Reading side-chain changes in a minibinder against SUMO

The target is small ubiquitin-related modifier (SUMO): MSEEKPKEGVKTENDHINLKVAGQDGSVVQFKIKRHTPLSKLMKAYCERQGLSMRQIRFRFDGQPINETDTPAQLEMEDEDTIDVFQQQTGGTSSRGTIPTPGGCPNICC

The starting binder has 88 residues: LYTVEIIKDDLKAIIRFLEDGNLDEALLYDKRYGGKYYKVINWYREDDGDIINLYVRFRDNNDVSYLYEIEFNKRSGRFRWEMYIVIQ

Predicted complex (target, then binder):
């Protein structure tokens, strides 16, 4: 089945700002997002791209945790601002490191 | 969950567009991640002397939208590019 031919578009999304998401490994993923869109959409897209679980990592802006309902406007983010990503490495519990199992059941399968 | 990754083969399709001027045949496909593919939605090109700036929007089969901003130097034949995930 043939698809419709791509057509000439516009240069930029006028209602979006650019945000960078920086991992501790030095990686950077860039996003365009509307100022009033919940940052949870950005965080979910980041996790899908990186193959990570939302439980594995934390997102911070200016040292503060980003809540799921926060928007760039609410946090007063500006174009080219950076969101930092940290591993959720908890201490002080009896828990062990959590290993996500993204489709394989390496130890348990039935 | 599969990770969507833009690789060198995707850039080759974009380079072919710059040479042939027809991006509608530039289907992007990454077999390493379960056969995901990218459909070009639209593009915008501007020429500024020896520099071509190309803006290509595409969508993967999970409905995630991307933008590539590509700077091509016609004199040197070199590319510089940025990729953005576009949140609606």
């Amino acid at each position: 089945m043939s698809e419709e031919k791509p057509k000439e578009g516009v240069k930029t999304e006028n209602d979006h700002i650019n945000l960078k998401v920086a991992g501790q490994d030095g990686s950077v993923v860039q996003f365009k997002i509307k100022r009033h869109t919940p940052l949870s959409k950005l965080m979910k897209a980041y996790c899908e791209r990186q193959g990570l679980s939302m439980r594995q990592i934390r997102f911070r802006f200016d040292g503060q945790p980003i809540n799921e309902t926060d928007t760039p406007a609410q946090l007063e983010m500006e174009d080219e601002d950076t969101i930092d990503v940290f591993q959720q490495q908890t201490g002080g519990t009896s828990s062990r490191g959590t290993i996500p199992t993204p489709g394989g059941c390496p130890n348990i399968c039935c | 969950l599969y990770t969507v990754e833009i690789i060198k083969d995707d850039l080759k399709a974009i380079i072919r567009f710059l040479e042939d001027g027809n991006l509608d045949e530039a289907l992007l496909y990454d077999k390493r991640y379960g056969g995901k593919y990218y459909k070009v939605i639209n593009w915008y090109r501007e020429d500024d002397g020896d520099i071509i700036n190309l803006y290509v929007r595409f969508r993967d089969n999970n409905d995630v939208s991307y933008l590539y901003e590509i700077e091509f130097n016609k004199r040197s034949g070199r590319f510089r590019w940025e990729m953005y995930i576009v949140i609606q």

The site centres on the target strand from V28 to I33 and the neighbouring helix, which carries K41, L42, A45, E48 and R49. The binder's last strand pairs with that target strand, while another binder strand meets the target loop from P6 to E13. Every verdict on binding comes from a predicted interface: structures and outcomes are computed, not measured. Each step alters the template, the best design so far.

What happens with W43N, in the binder's fifth strand?

Prediction: The design ranks higher and becomes the template. W43 lies against target P6, K7 and E8 and makes backbone hydrogen bonds to K7 and G9, whereas N43 holds no lasting contact. The pose shifts, and binder D9 gains a salt bridge to target R49. Any benefit may come from that rearrangement, since the local contacts do not explain it.

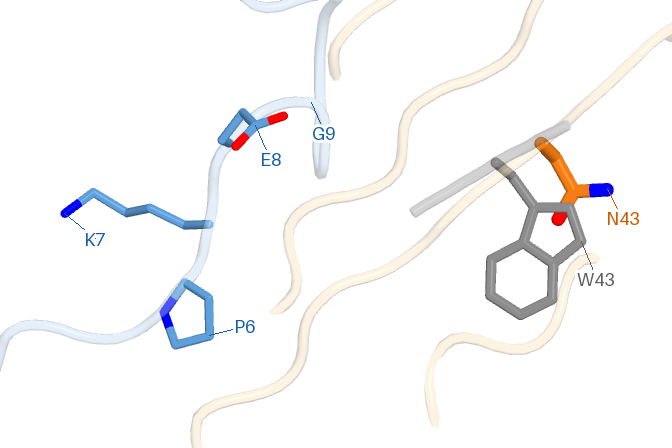
W43N beside target P6, K7, E8 and G9, with the old side chain gray, the new one orange and target residues blue. The close-ups each come from a single predicted structure, whose polar contacts are dashed; a bond that most other predictions lack is treated as absent in the text.

How do R78Y and E82Q fare together in the binder's last strand?

Prediction: They bring a large predicted loss. Position 78 has no stable target contact either way, and Q82 keeps the hydrogen bond that E82 makes to target Q30. Two salt bridges disappear, binder D9 to target R49 and binder E69 to target K32. This step alone cannot separate the changes.

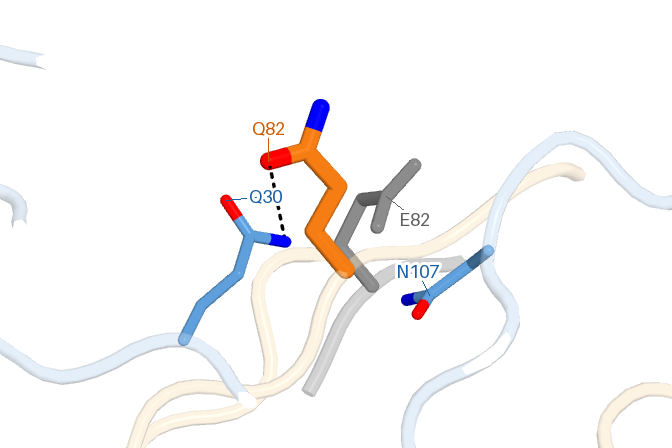
E82Q near target Q30 and N107, with the old binder laid onto the new pose.

And what does E82Q do alone?

Prediction: It also ranks far lower, so the loss does not require R78Y. The bond to target Q30 survives, but the same salt bridges go, and binder Y84 leaves target N18. The glutamate's charge may matter beyond its direct hydrogen bond.

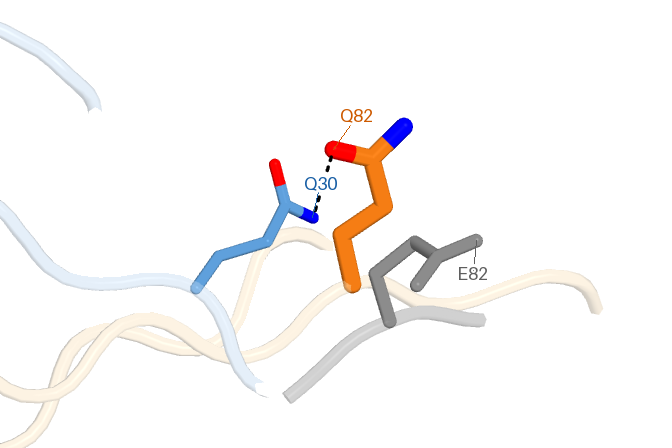
E82Q beside target Q30, with the old binder overlaid on the new pose.

What about I87F, just past the binder's last strand?

Prediction: The change is predicted to be strongly deleterious. I87 nestles among target F31, I33, K41 and L42, between strand and helix. Phenylalanine keeps these neighbours and adds target A45 and a backbone hydrogen bond to H16. The contacts do not explain the loss, though the rigid ring may fit this groove less comfortably.

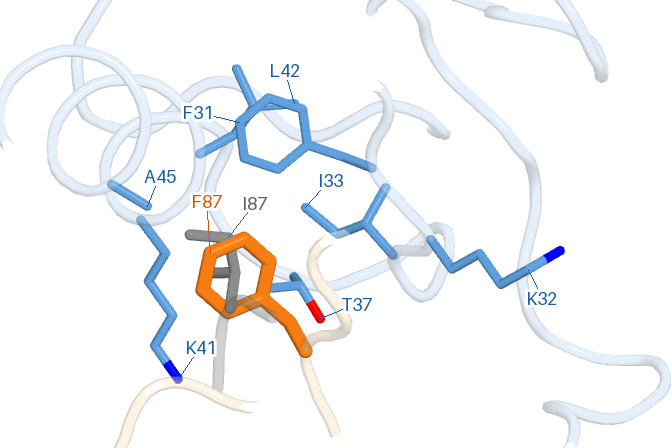
I87F among target F31, K32, I33, T37, K41, L42 and A45.

How does the binder respond to K36E in a loop plus M83P in its last strand?

Prediction: The pair ranks lower. Position 36 forms no stable target contact with either residue. M83 grazes target Q30 and R49, and P83 only Q30. Proline lacks a backbone amide hydrogen and may disturb the strand, but neither change is tested alone.

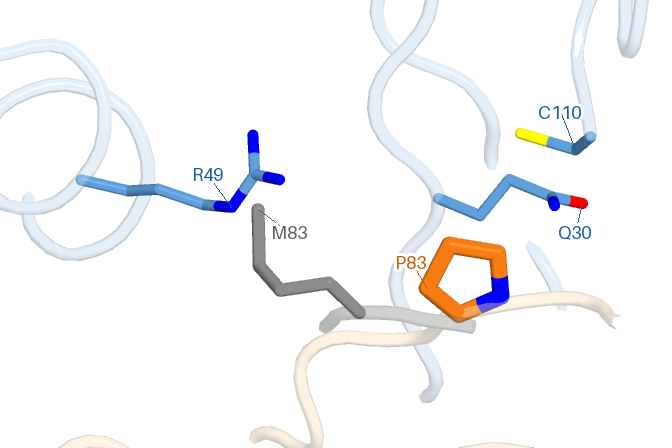
M83P with target Q30, R49 and C110.

What follows from V86Y, further along that strand?

Prediction: A large predicted loss follows. Valine only brushes target H16 and K32, while tyrosine rests against both. The pose shifts, separating binder D9 from target R49 and binder Y44 from target V10. Closer local packing may come at the expense of the wider fit.

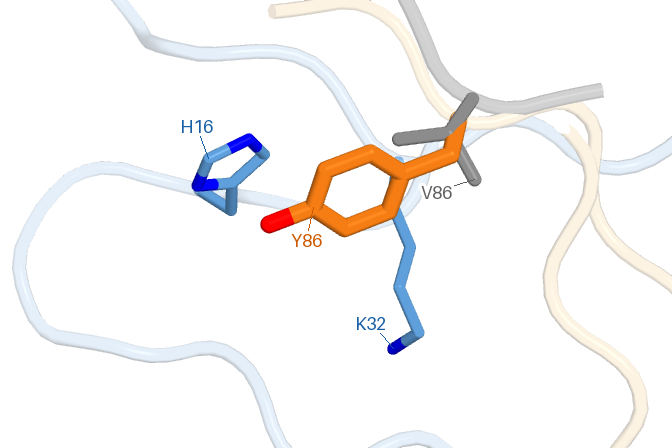
V86Y beside target H16 and K32, with the old binder overlaid on the new pose.

What is the effect of D9V, in an early binder loop?

Prediction: The design ranks far lower. Valine cannot replace the aspartate's salt bridge to target R49 and finds no lasting contact of its own, and the pose moves. This suggests that R49 benefits from an acidic partner.

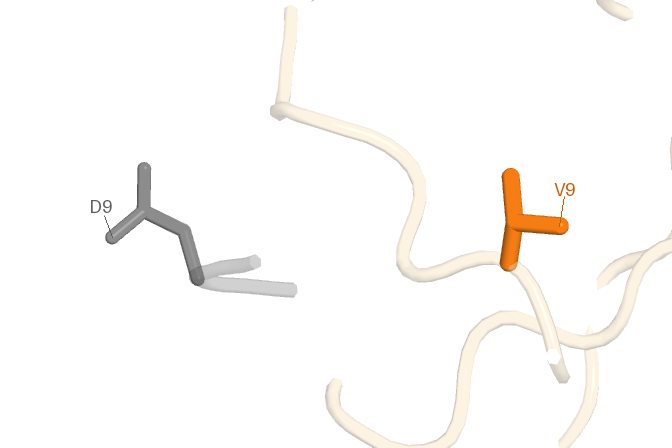
D9V, with the old binder overlaid on the new pose and no target residue close enough to draw.

Does V40A, in another binder loop, make a difference?

Prediction: It is predicted to be beneficial and joins W43N in the template. Neither residue holds a target contact in this comparison, so the effect appears indirect. Target R49 exchanges its salt bridge with binder D9 for one with D30 and gains a hydrogen bond from binder Y66. Binder V86 also settles against target K32. Apparently the acid facing R49 need not be D9.

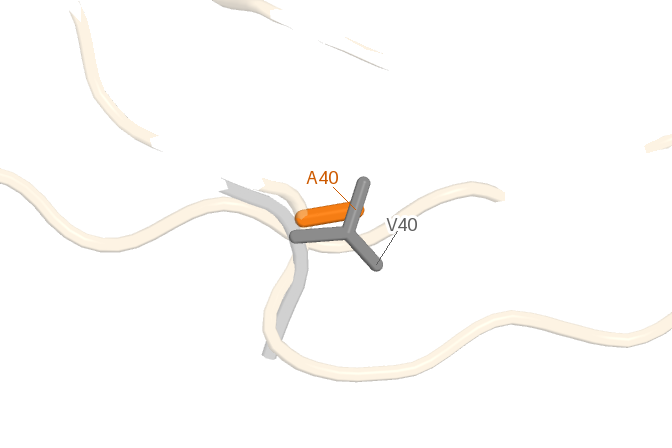
V40A, with the old binder overlaid on the new pose and no target residue near enough to show.

What does Y66R do in the binder's seventh strand?

Prediction: It ranks lower. Tyrosine hydrogen bonds to target R49, whereas arginine puts another positive charge beside it. Binder D30 loses its bridge to R49, although D9 regains one. Repulsion is a plausible cause.

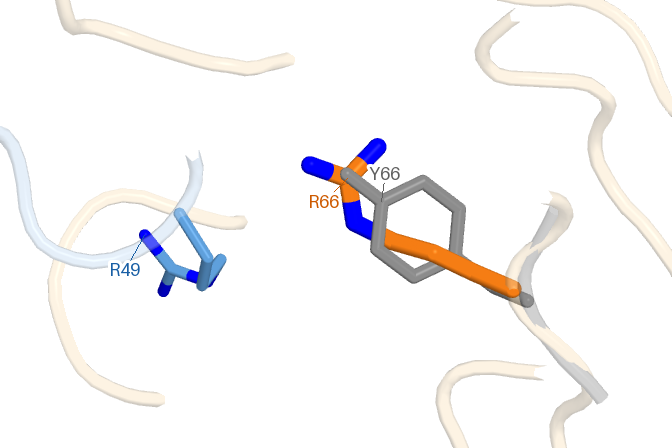
Y66R beside target R49.

What comes of combining N43Y in the binder's fifth strand with D63G in its seventh?

Prediction: The result is a predicted gain, and both enter the template. N43 only skims target V10. Y43 lies along target P6, K7 and E8 and makes backbone hydrogen bonds to K7 and G9, while position 63 has no stable contact before or after. The renewed loop pairing may help, but the original tryptophan makes the same contacts, and the credit cannot be divided between the changes.

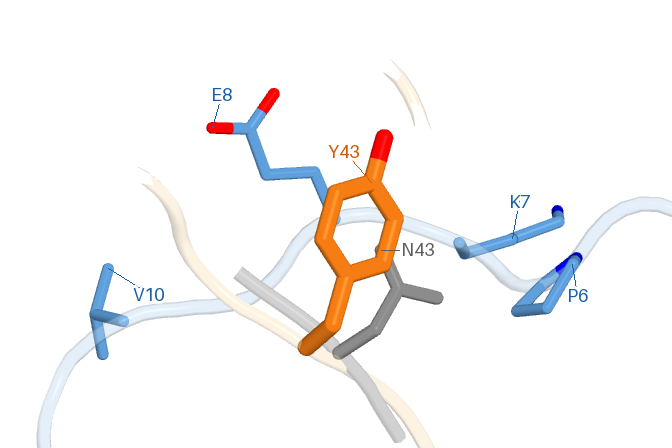
N43Y with target P6, K7, E8 and V10.

How does E25P fare in the binder's third strand?

Prediction: It ranks far lower. A glancing contact with target P6 disappears. Elsewhere, binder L11 leaves target R49, and binder R32 loses hydrogen bonds to the backbone of target E48 and R49. The damage seems to reach the helix contacts indirectly.

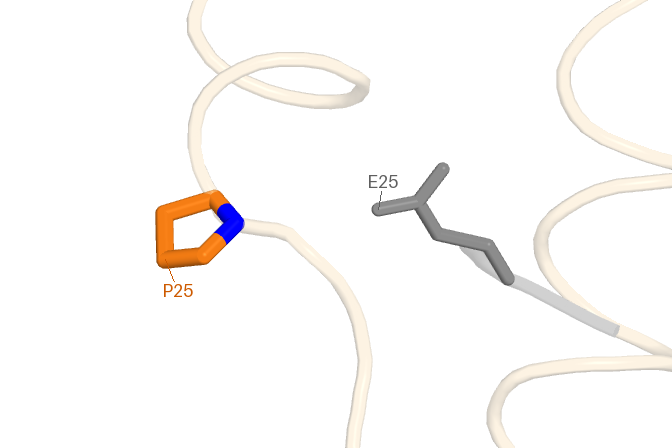
E25P, with the old binder overlaid on the new pose and no target residue close enough to draw.

What happens with I85D, in the binder's last strand?

Prediction: The predicted loss is large. Isoleucine sits against target V29, F31 and R49. Aspartate keeps the backbone pairing and even forms a salt bridge with R49, but loses V29, while binder L11, D30 and R32 lose contacts with R49. A charged group is probably costly in this largely hydrophobic spot.

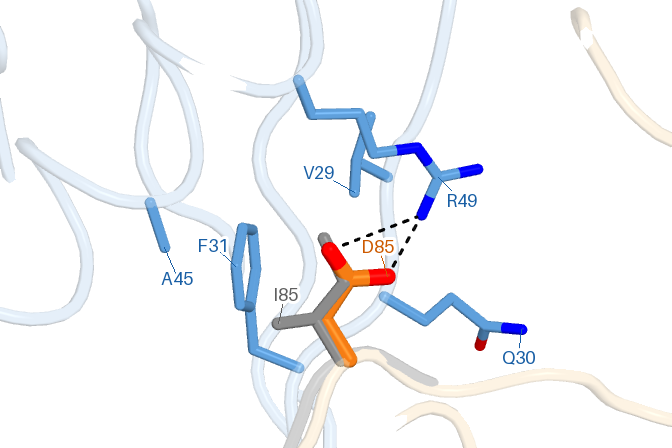
I85D among target V29, Q30, F31, A45 and R49.

Back in the binder's seventh strand, what does Y66N do?

Prediction: It is predicted to be deleterious. In the current template, the tyrosine leans on target R49. Asparagine offers a hydrogen bond instead, and binder L11 and D30 lose their contacts with R49. Together with Y66R, this suggests that the aromatic ring helps hold the target arginine in place.

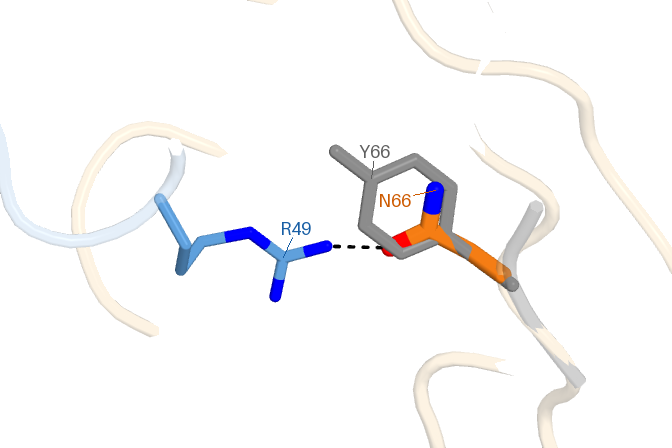
Y66N beside target R49.

How does Y84Q play out in the binder's last strand?

Prediction: The design ranks far lower. Tyrosine spreads across target N18, Q30 and K32. Glutamine makes hydrogen bonds to N18 and K32 and still touches the target strand, but binder E82 loses its bond to Q30. New polar bonds apparently do not replace the ring's broad surface.

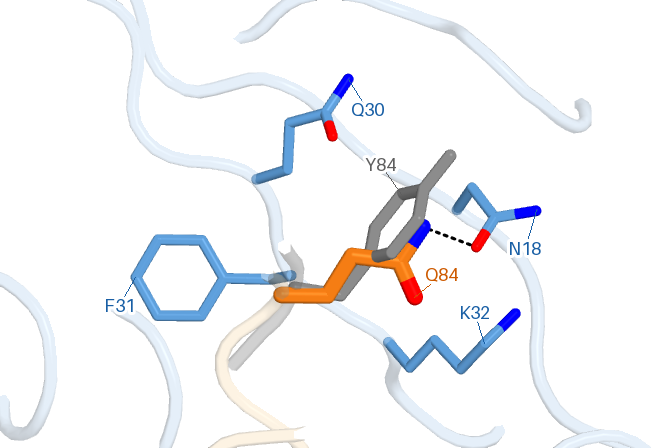
Y84Q with target N18, Q30, F31 and K32.

What about E25L, in the binder's third strand?

Prediction: This is a large predicted loss. The light touch on target P6 goes, as do contacts from binder L11 and D30 to target R49 and a bond from binder R32 to the backbone of target E48. Leucine suits strands, so proline's backbone constraint cannot explain both results here. The glutamate itself may matter, though its direct contacts do not show why.

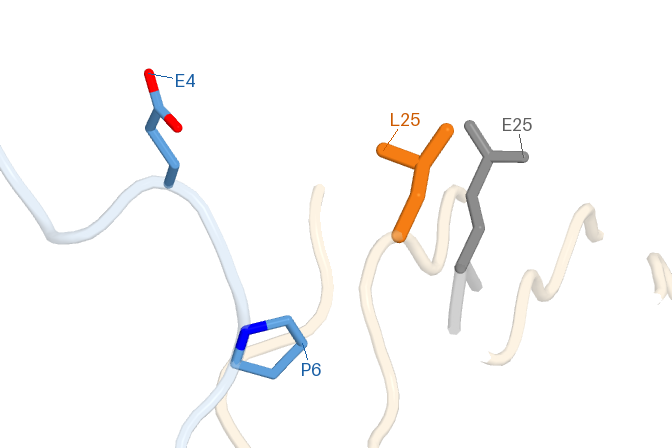
E25L near target E4 and P6.

And the neighbouring change, D24V?

Prediction: It is predicted to be neutral, and the template stays as it is. A salt bridge to target K5 gives way to faint contact with K5 and P6. That bridge seems dispensable.

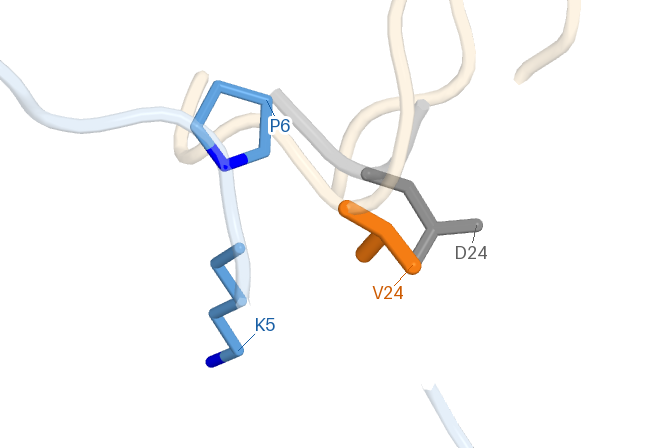
D24V beside target K5 and P6.

What does V86Q do in the binder's last strand?

Prediction: It ranks far lower. Valine rests on target K32, but the glutamine variant cannot be placed reliably, so its contacts cannot be interpreted. With V86Y, it hints that a compact, strand-favouring residue suits this position.

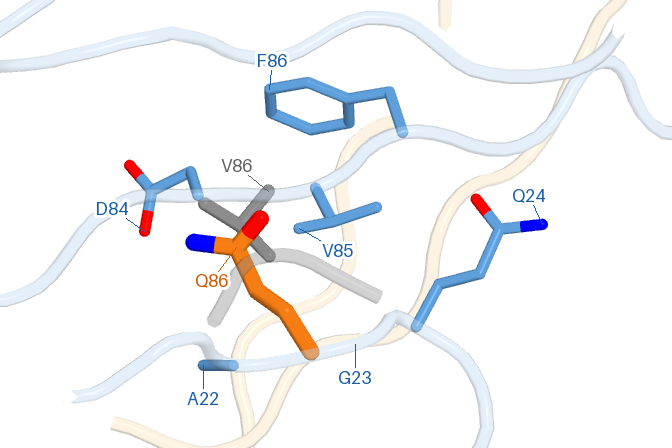
V86Q with target A22, G23, Q24, D84, V85 and F86, the old binder overlaid on the new pose.

The best design carries V40A, W43Y (by way of asparagine) and D63G. It ranks far higher than the start, and its interface is predicted with confidence.

Its sequence is: LYTVEIIKDDLKAIIRFLEDGNLDEALLYDKRYGGKYYKAINYYREDDGDIINLYVRFRDNNGVSYLYEIEFNKRSGRFRWEMYIVIQ

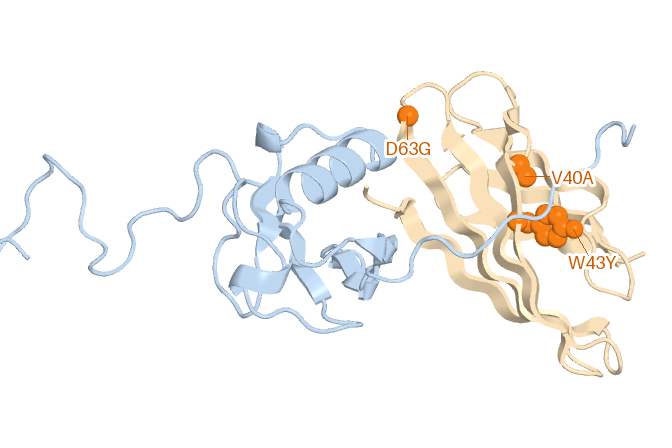
The final complex, with the target pale blue, the binder pale orange and side chains that differ from the start as orange spheres.

Against this target, the predictions favor a binder strand paired with the backbone of target Q30 and K32. On the binder, they prefer isoleucines at 85 and 87 for the hydrophobic groove, aromatic Y84, compact V86 and acidic E82. Around target R49 they favor an acidic partner, such as binder D30, and the ring of binder Y66. Binder E25 is worth keeping despite its slight contact, and small A40 is preferred to valine. Binder Y43 covers the target loop, though its predicted gain is seen only together with G63.

The predictions argue against a charge at binder position 85, a bulky ring at 86 or 87, glutamine at 82, 84 or 86, and arginine at 66. An extra local contact often accompanies a lower rank, so judge each change by what happens across the whole modelled interface.